Nanobody replacements against a spore coat protein

The target is a spore coat protein from Actinomycetes.

Target sequence: MTRDFSFRGGLVGGRHGWTIGGEPDAPSRIDARPRLGDVEIWRFVVDLHHPVHLHLVDFRVLSRGGRAPAPHDVGRKDTVDLRPGEAVEVIARFDGYRGRYMFHCHNAEHEDMVMMANFETI

Starting nanobody, numbered sequentially: QVQLVQSGGGLVQAGGSLRLSCAASVRLSSLILMGWYRQAPGKQRELVADILDSGGTLYADSGKGRFTISRDNAKNTVYLQMNRLKPEDTAVYYCHAIPEDDLQDEAWGQGTQVTVSS

In silico complex, binder last:
Amino acid sequence: MTRDFSFRGGLVGGRHGWTIGGEPDAPSRIDARPRLGDVEIWRFVVDLHHPVHLHLVDFRVLSRGGRAPAPHDVGRKDTVDLRPGEAVEVIARFDGYRGRYMFHCHNAEHEDMVMMANFETI
Amino acid sequence: QVQLVQSGGGLVQAGGSLRLSCAASVRLSSLILMGWYRQAPGKQRELVADILDSGGTLYADSGKGRFTISRDNAKNTVYLQMNRLKPEDTAVYYCHAIPEDDLQDEAWGQGTQVTVSS
């Protein structure tokens, strides 16, 4: 499975806010349902600098800005920094327990403004 | 160790087509991901396309709509079909694989030259 997620600023209820996939977080909204044990490729695309963090799983960076990973991208990660306008592709195995987990911008101000999304392992 | 042996490539006129092949020393079911990278002179190596064992694909923008990655499990081989080639596609193309049992491991093919003349 391959999935795309866009991290962008925009209007949320008429005010400037931060979104993933055009939406702020909602506790009941599930933005991806990877099967337990499956391996997926996720692509993150950002408008501005956003450090992207995934709960539950570690990932490996496959590409950054169309290029092979930089030396600092090598290895097991739970967070990847993206520079303005950048895209990053990661590969992860969704193992562990069935449940609902978050992924979000790891910038504390953006996180406080609910720049979050949810996935559910099924 | 997984070994990847590449074939195909060569010189082609702009607008032409080539198919690159990459044969693995193990069954493709032992590899969770196979893909292609390329490196032009003086540039960093860049992703071209990836294919998961489950059939999901990822294409870089530079070849999207012109390049197709596919796999043949019976032949333990992954292909890159490249159509409507441009001089900008001139590079050494590398096959890449990630084993199913360790996402942090990898193998690379030896590289094959693709040269697109105007």
């Amino acid at each position: 499975m391959t999935r795309d997620f866009s991290f962008r600023g925009g209007l949320v209820g008429g005010r400037h806010g931060w979104t993933i996939g055009g939406e702020p977080d909602a506790p009941s909204r599930i933005d991806a349902r990877p099967r337990l044990g499956d391996v997926e490729i996720w692509r993150f695309v950002v408008d501005l600098h956003h450090p992207v963090h995934l709960h539950l799983v570690d990932f490996r960076v496959l590409s950054r800005g169309g290029r092979a990973p930089a030396p600092h991208d090598v290895g097991r990660k739970d967070t990847v920094d993206l520079r303005p306008g950048e895209a990053v592709e990661v590969i992860a195995r969704f193992d562990g327990y069935r449940g609902r987990y978050m992924f979000h911008c790891h910038n504390a101000e953006h996180e406080d403004m609910v720049m979050m999304a949810n996935f559910e392992t099924i | 160790q997984v070994q990847l042996v590449q074939s195909g490539g060569g010189l082609v006129q702009a607008g032409g087509s080539l198919r690159l092949s990459c044969a693995a020393s193990v069954r493709l079911s032992s590899l969770i991901l196979m893909g292609w990278y390329r490196q032009a002179p003086g540039k960093q190596r860049e992703l071209v396309a990836d294919i998961l064992d489950s059939g999901g694909t990822l294409y870089a923008d530079s070849g999207k709509g012109r390049f197709t990655i596919s796999r043949d499990n019976a032949k333990n081989t992954v292909y890159l079909q490249m159509n409507r080639l441009k001089p900008e596609d001139t590079a050494v193309y590398y096959c890449h694989a990630i084993p199913e049992d360790d996402l942090q491991d990898e193998a690379w093919g030896q590289g094959t030259q693709v040269t697109v003349s105007s």

Every structure and outcome here is a prediction; none has been measured.

1. What happens when S54N, T57P and Q104D enter the starting nanobody together? Predicted affinity decreases sharply. In CDR3, Gln104 lies against target Arg76 and hydrogen-bonds to its backbone, while Ser54 and Thr57 in CDR2 only graze target Met1 and Thr2. The candidate cannot be placed reliably on the target, and no single replacement can be blamed. The starting design remains the baseline.

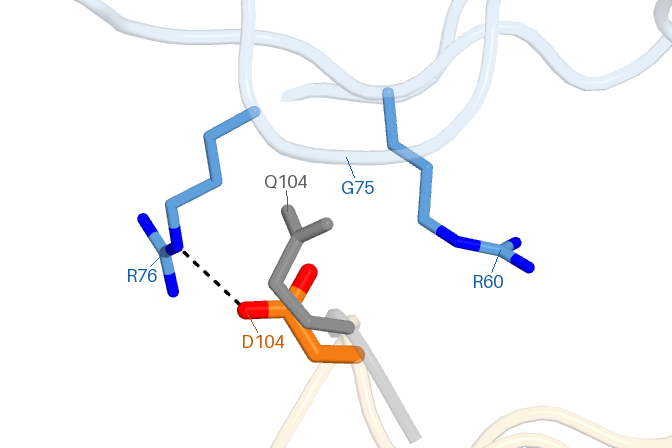
Q104D beside target Arg60, Gly75 and Arg76, with the old side chain gray, the new one orange and target residues blue. Here and below, any dashes link polar atoms that lie close in one sampled model; the text counts only contacts that most of the models share.

2. How does I98Y in CDR3 fare? It is far inferior by the score and is dropped. Binder Ile98 rests against target Arg60. A tyrosine ring may be too bulky there, though no dependable model of the complex is available to confirm it.

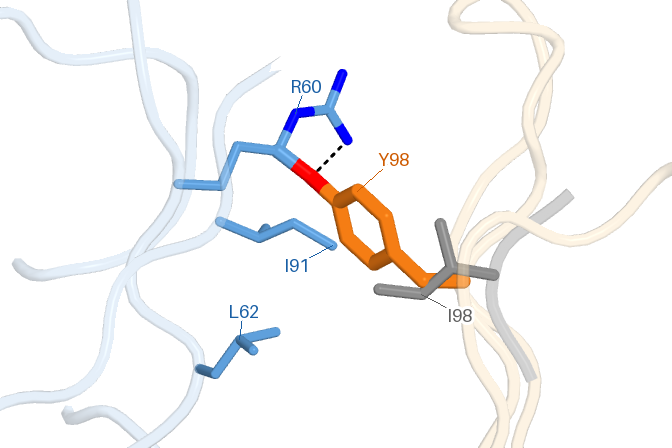
I98Y with target Arg60, Leu62 and Ile91.

3. What does reversing a CDR3 charge with D102R do? It brings a large decrease in predicted affinity, so the baseline stands. Binder Asp102 has no consistent partner on the target and the candidate's placement is uncertain, leaving the loss unexplained by contacts.

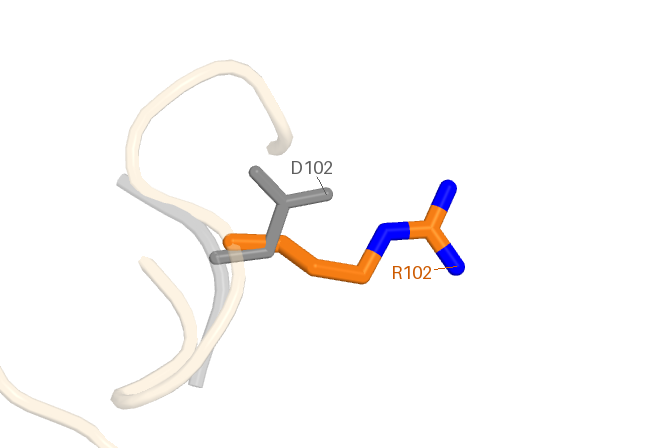
D102R, with no target residue near enough to draw.

4. What follows from L52P in CDR2? The candidate is much inferior by the score, and Leu52 stays. That leucine makes nonpolar contact with target Met1 and Ile41. Proline has less reach and constrains the backbone; either could matter, but no reliable binding arrangement emerges.

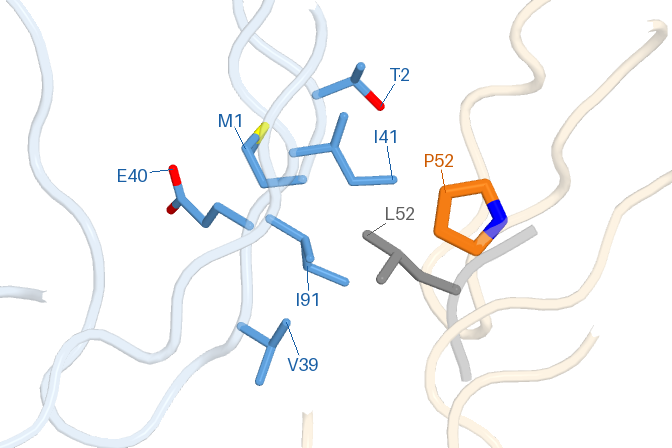
L52P among target Met1, Val39, Ile41 and Ile91.

5. How does CDR1 respond to I32F? Predicted affinity decreases steeply, and the replacement is discarded. Binder Ile32 sits against target Val39. The phenylalanine's contacts cannot be assigned with confidence, but since both residues are hydrophobic, size or shape is the likelier problem.

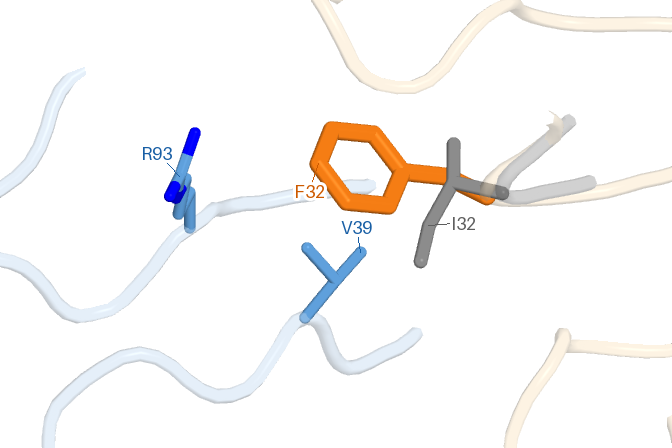
I32F near target Val39 and Arg93.

6. What comes of combining L33E, D105E and E106Y? The result is inferior by the score and is set aside. In the baseline, CDR1 Leu33 touches target Leu62 and Ile91, while CDR3 holds target Arg60 through a backbone hydrogen bond from Asp105 and a salt bridge from Glu106. Putting charge on a nonpolar patch or removing the bridge could hurt, but the uncertain model cannot separate these effects.

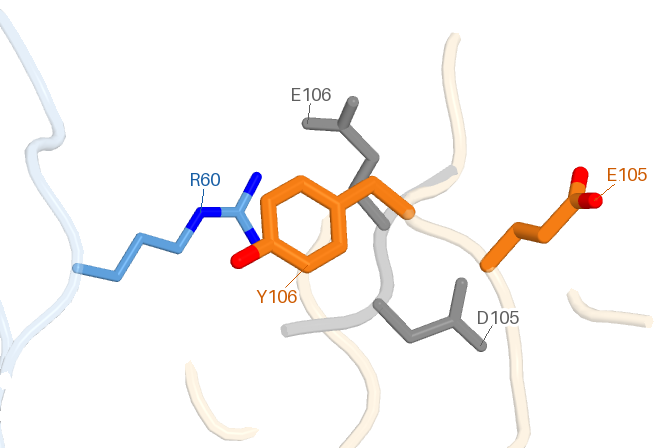
E106Y and D105E beside target Arg60, with the candidate overlaid on the earlier design's pose.

7. What is the effect of D50N in CDR2? Predicted affinity increases, making this the new baseline. Aspartate and asparagine both only brush target Ile41 and Leu62, while binder Arg45 gains packing against target Ala68. A neutral group of similar size may be easier to hold beside nonpolar residues than a charge, although the direct contacts explain little.

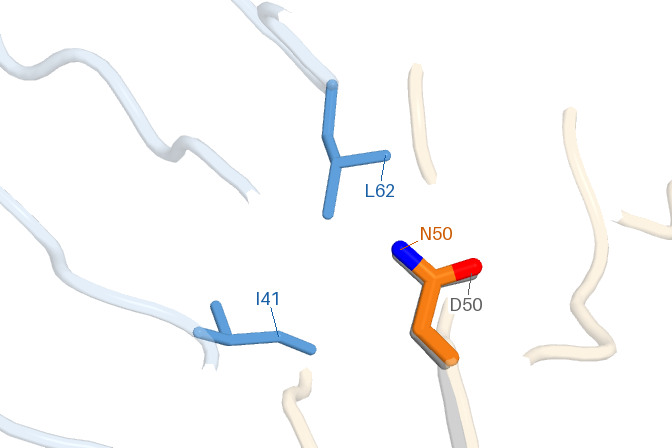
D50N next to target Ile41 and Leu62.

8. How does L58K in CDR2 compare? By the score it is inferior, and the baseline is unchanged. Lysine keeps the leucine's contact with target Glu89 and adds a salt bridge to it, but also approaches the positive target Arg43. That repulsion, along with lost packing between binder Leu47 and target Ser63, may outweigh the bridge.

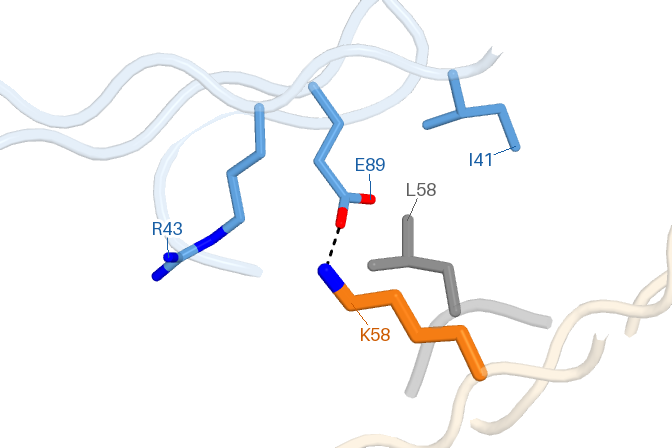
L58K with target Ile41, Arg43 and Glu89.

9. What does I98Y do once the binder carries Asn50? Again predicted affinity decreases greatly, so Ile98 is retained. Its contact with target Arg60 gives way to a complex with no trustworthy geometry. The repeat suggests that tyrosine fits poorly with either residue at binder position 50.

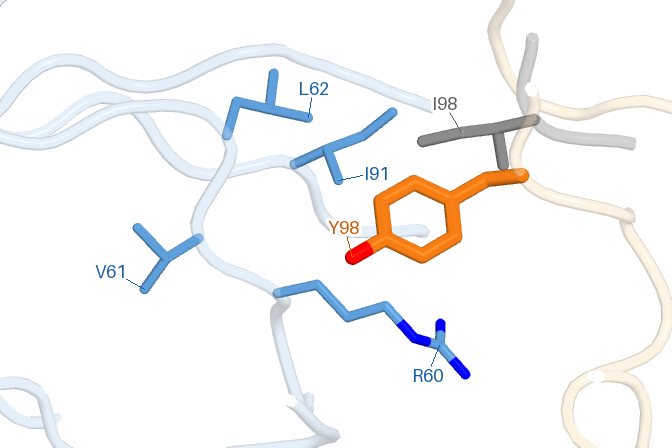
I98Y among target Arg60, Val61, Leu62 and Ile91.

10. What about lengthening a CDR3 side chain with D101E? Predicted affinity is essentially unchanged, and the baseline keeps Asp101. Neither acid makes a lasting contact with the target, which fits the indifference to an extra methylene group.

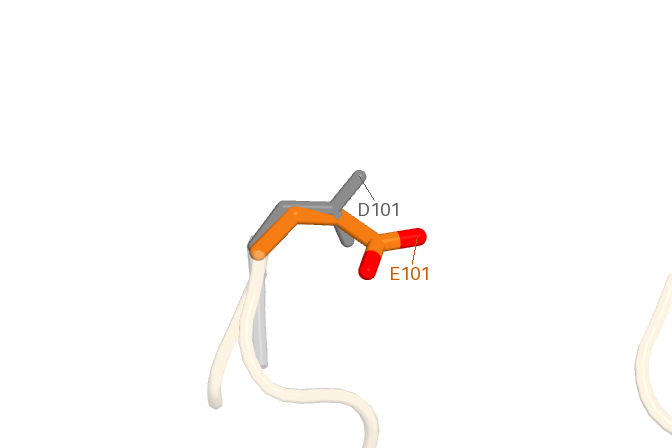
D101E, with no target residue within drawing range.

11. Where does I32L leave the design? It is inferior by the score and goes no further. Leucine still meets target Val39 and also reaches target Arg93, whose salt bridge with binder Glu100 disappears. The altered branching may disturb that charge pair, and new packing of binder Gln104 against target Gly75 apparently does not compensate.

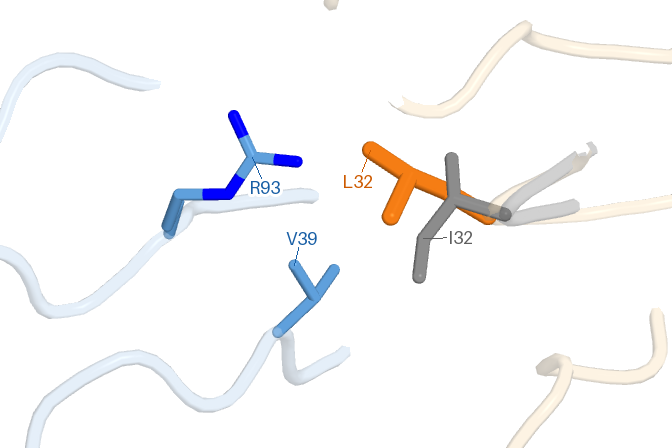
I32L beside target Val39 and Arg93.

12. How do Q104N, D105E and E106D act together in CDR3? Predicted affinity decreases, and none is kept. Binder Asn104 still touches target Arg76 but lacks the glutamine's hydrogen bond to its backbone. At target Arg60, binder Asp106 preserves the salt bridge while Glu105 loses the backbone hydrogen bond. The missing bonds plausibly contribute, though no replacement is tested alone.

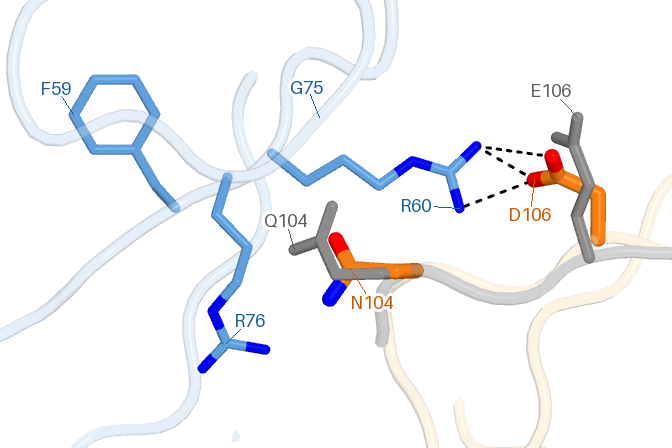
Q104N and E106D with target Phe59, Arg60, Gly75 and Arg76.

13. What results from L33N, E100D and D102R together? This candidate is superior by the score and becomes the baseline. Binder Asn33 keeps contact with target Ile91 but leaves Leu62. Binder Asp100 retains the salt bridge to target Arg93, trading a backbone hydrogen bond for packing. Unlike the unengaged aspartate, binder Arg102 pairs with target Asp95 and meets target Arg76 through packing and a backbone hydrogen bond. Elsewhere, binder Asp53 gains a bridge to target Arg93, while binder Leu103 releases target Arg60 and Ala92. Since D102R alone fares badly in the starting design, its effect seems to depend on context, and credit belongs to the combination.

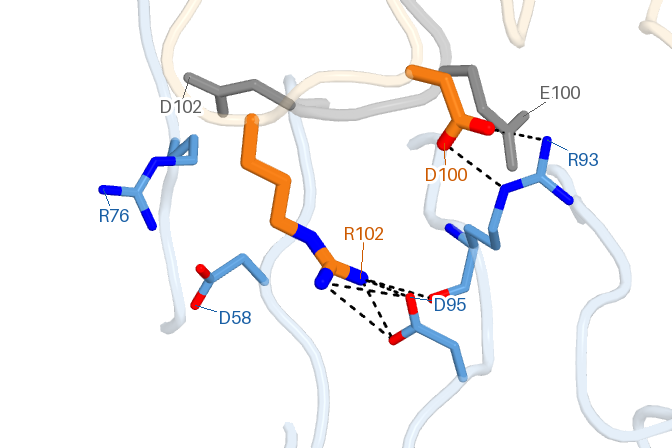
D102R and E100D with target Asp58, Arg76, Arg93 and Asp95, the old binder overlaid on the new pose.

14. How does I32L behave on this baseline? The two designs are about level by the score, so Ile32 stays. Leucine keeps target Val39 and exchanges target Ile91 for Arg93. This time no salt bridge is lost, which may be why the earlier penalty is absent.

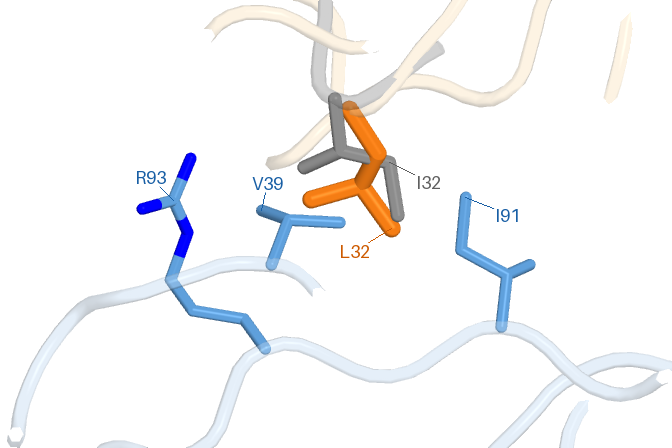
I32L near target Val39, Ile91 and Arg93.

15. What does D53F in CDR2 change? Predicted affinity decreases, and the baseline holds. Binder Asp53 lies against target Val39 and pairs with target Arg93, whereas phenylalanine finds no stable contact. Binder Gln104 also loses its backbone hydrogen bond to target Arg60. Complementary charge appears more useful here than hydrophobic bulk.

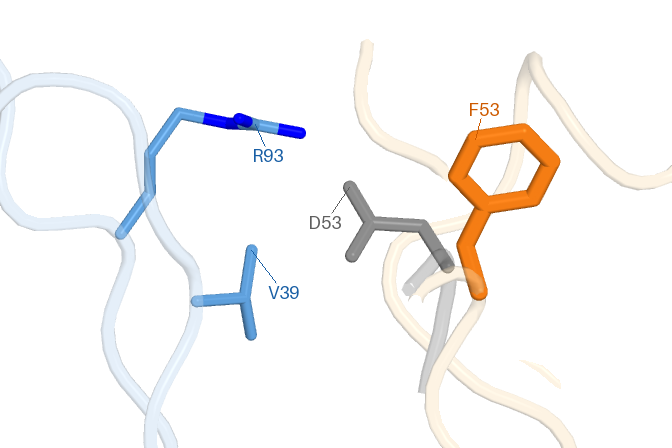
D53F with target Val39 and Arg93.

16. How does N50R turn out? The candidate is inferior by the score, leaving Asn50 in place. Arginine presses against target Leu62, which asparagine only skims, but binder Ile32 loses target Ile91 and binder Leu52 loses target Val39. Taken with D50N, this suggests that a compact, uncharged side chain suits the position.

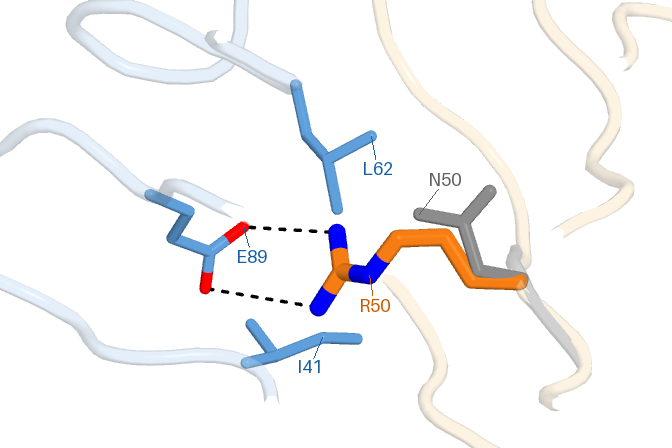
N50R among target Ile41, Leu62 and Glu89.

17. What does L58K do in the present setting? Predicted affinity increases, and Lys58 joins the baseline. The leucine's contact with target Ile41 gives way to a salt bridge with target Glu89. Binder Leu47 gains target Leu62, while binder Leu52 and Ile98 lose target Val39 and Arg60, respectively. The close approach to target Arg43 seen in candidate 8 is absent, which may explain the reversal.

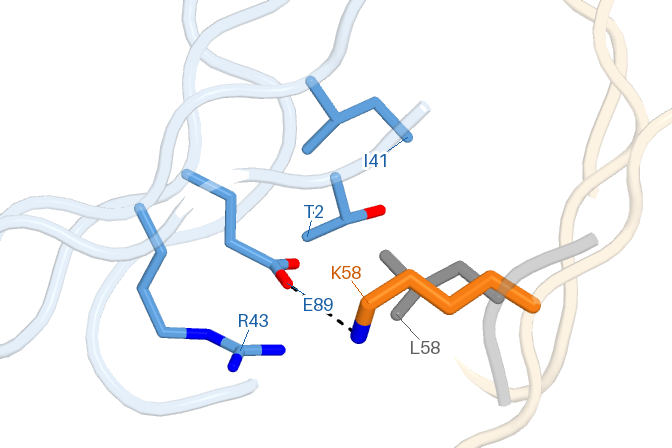
L58K beside target Thr2, Ile41, Arg43 and Glu89.

18. What is the outcome of Q104K in CDR3? Predicted affinity stays about the same, and the replacement is not adopted. Both residues hydrogen-bond to target Arg60 through their backbone, so side-chain identity may matter little in this arrangement.

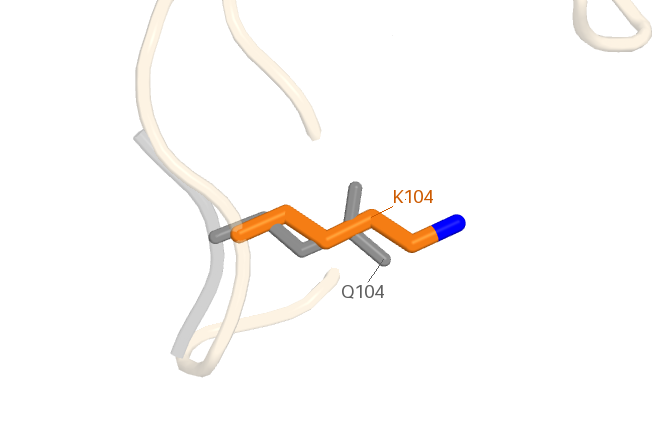
Q104K, with no target residue close enough to show.

The best design overall is candidate 17, carrying L33N, D50N, L58K, E100D and D102R. It is far superior to the start by the score, and its interface is predicted with moderate confidence.

Its sequence: QVQLVQSGGGLVQAGGSLRLSCAASVRLSSLINMGWYRQAPGKQRELVANILDSGGTKYADSGKGRFTISRDNAKNTVYLQMNRLKPEDTAVYYCHAIPDDRLQDEAWGQGTQVTVSS

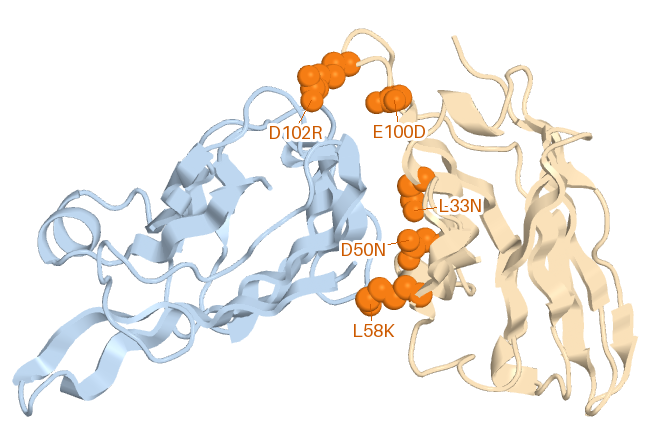
The whole final complex, with the target pale blue, the binder pale orange and side chains that differ from the start as orange spheres.

What does this target want from a binder? The predictions favor a framework that holds the target stretch from Leu62 to Ala68. Binder Tyr37 and Gln44 supply hydrogen-bonding side chains, Arg45 and Leu47 pair backbone to backbone with the target, and Trp108 adds packing. Aliphatic residues at binder positions 32 and 52 cover the strand residues Val39, Ile41 and Ile91 of the target, with neutral binder Asn33 and Asn50 alongside.

Around that patch, the predictions favor complementary charges: acids at binder positions 53 and 100 for target Arg93, lysine at binder 58 for target Glu89, and arginine at binder 102. In the final model that arginine pairs with target Asp58, despite lying near the positive target Arg76. Both basic residues fare poorly in earlier settings, so they appear to need the right surroundings. Binder position 104 contributes through its backbone.

The predictions disfavor the aromatic replacements tried at binder positions 32, 53 and 98, proline at 52, and either charge tried at 50. Even conservative replacements call for care when they cost a salt bridge or backbone hydrogen bond.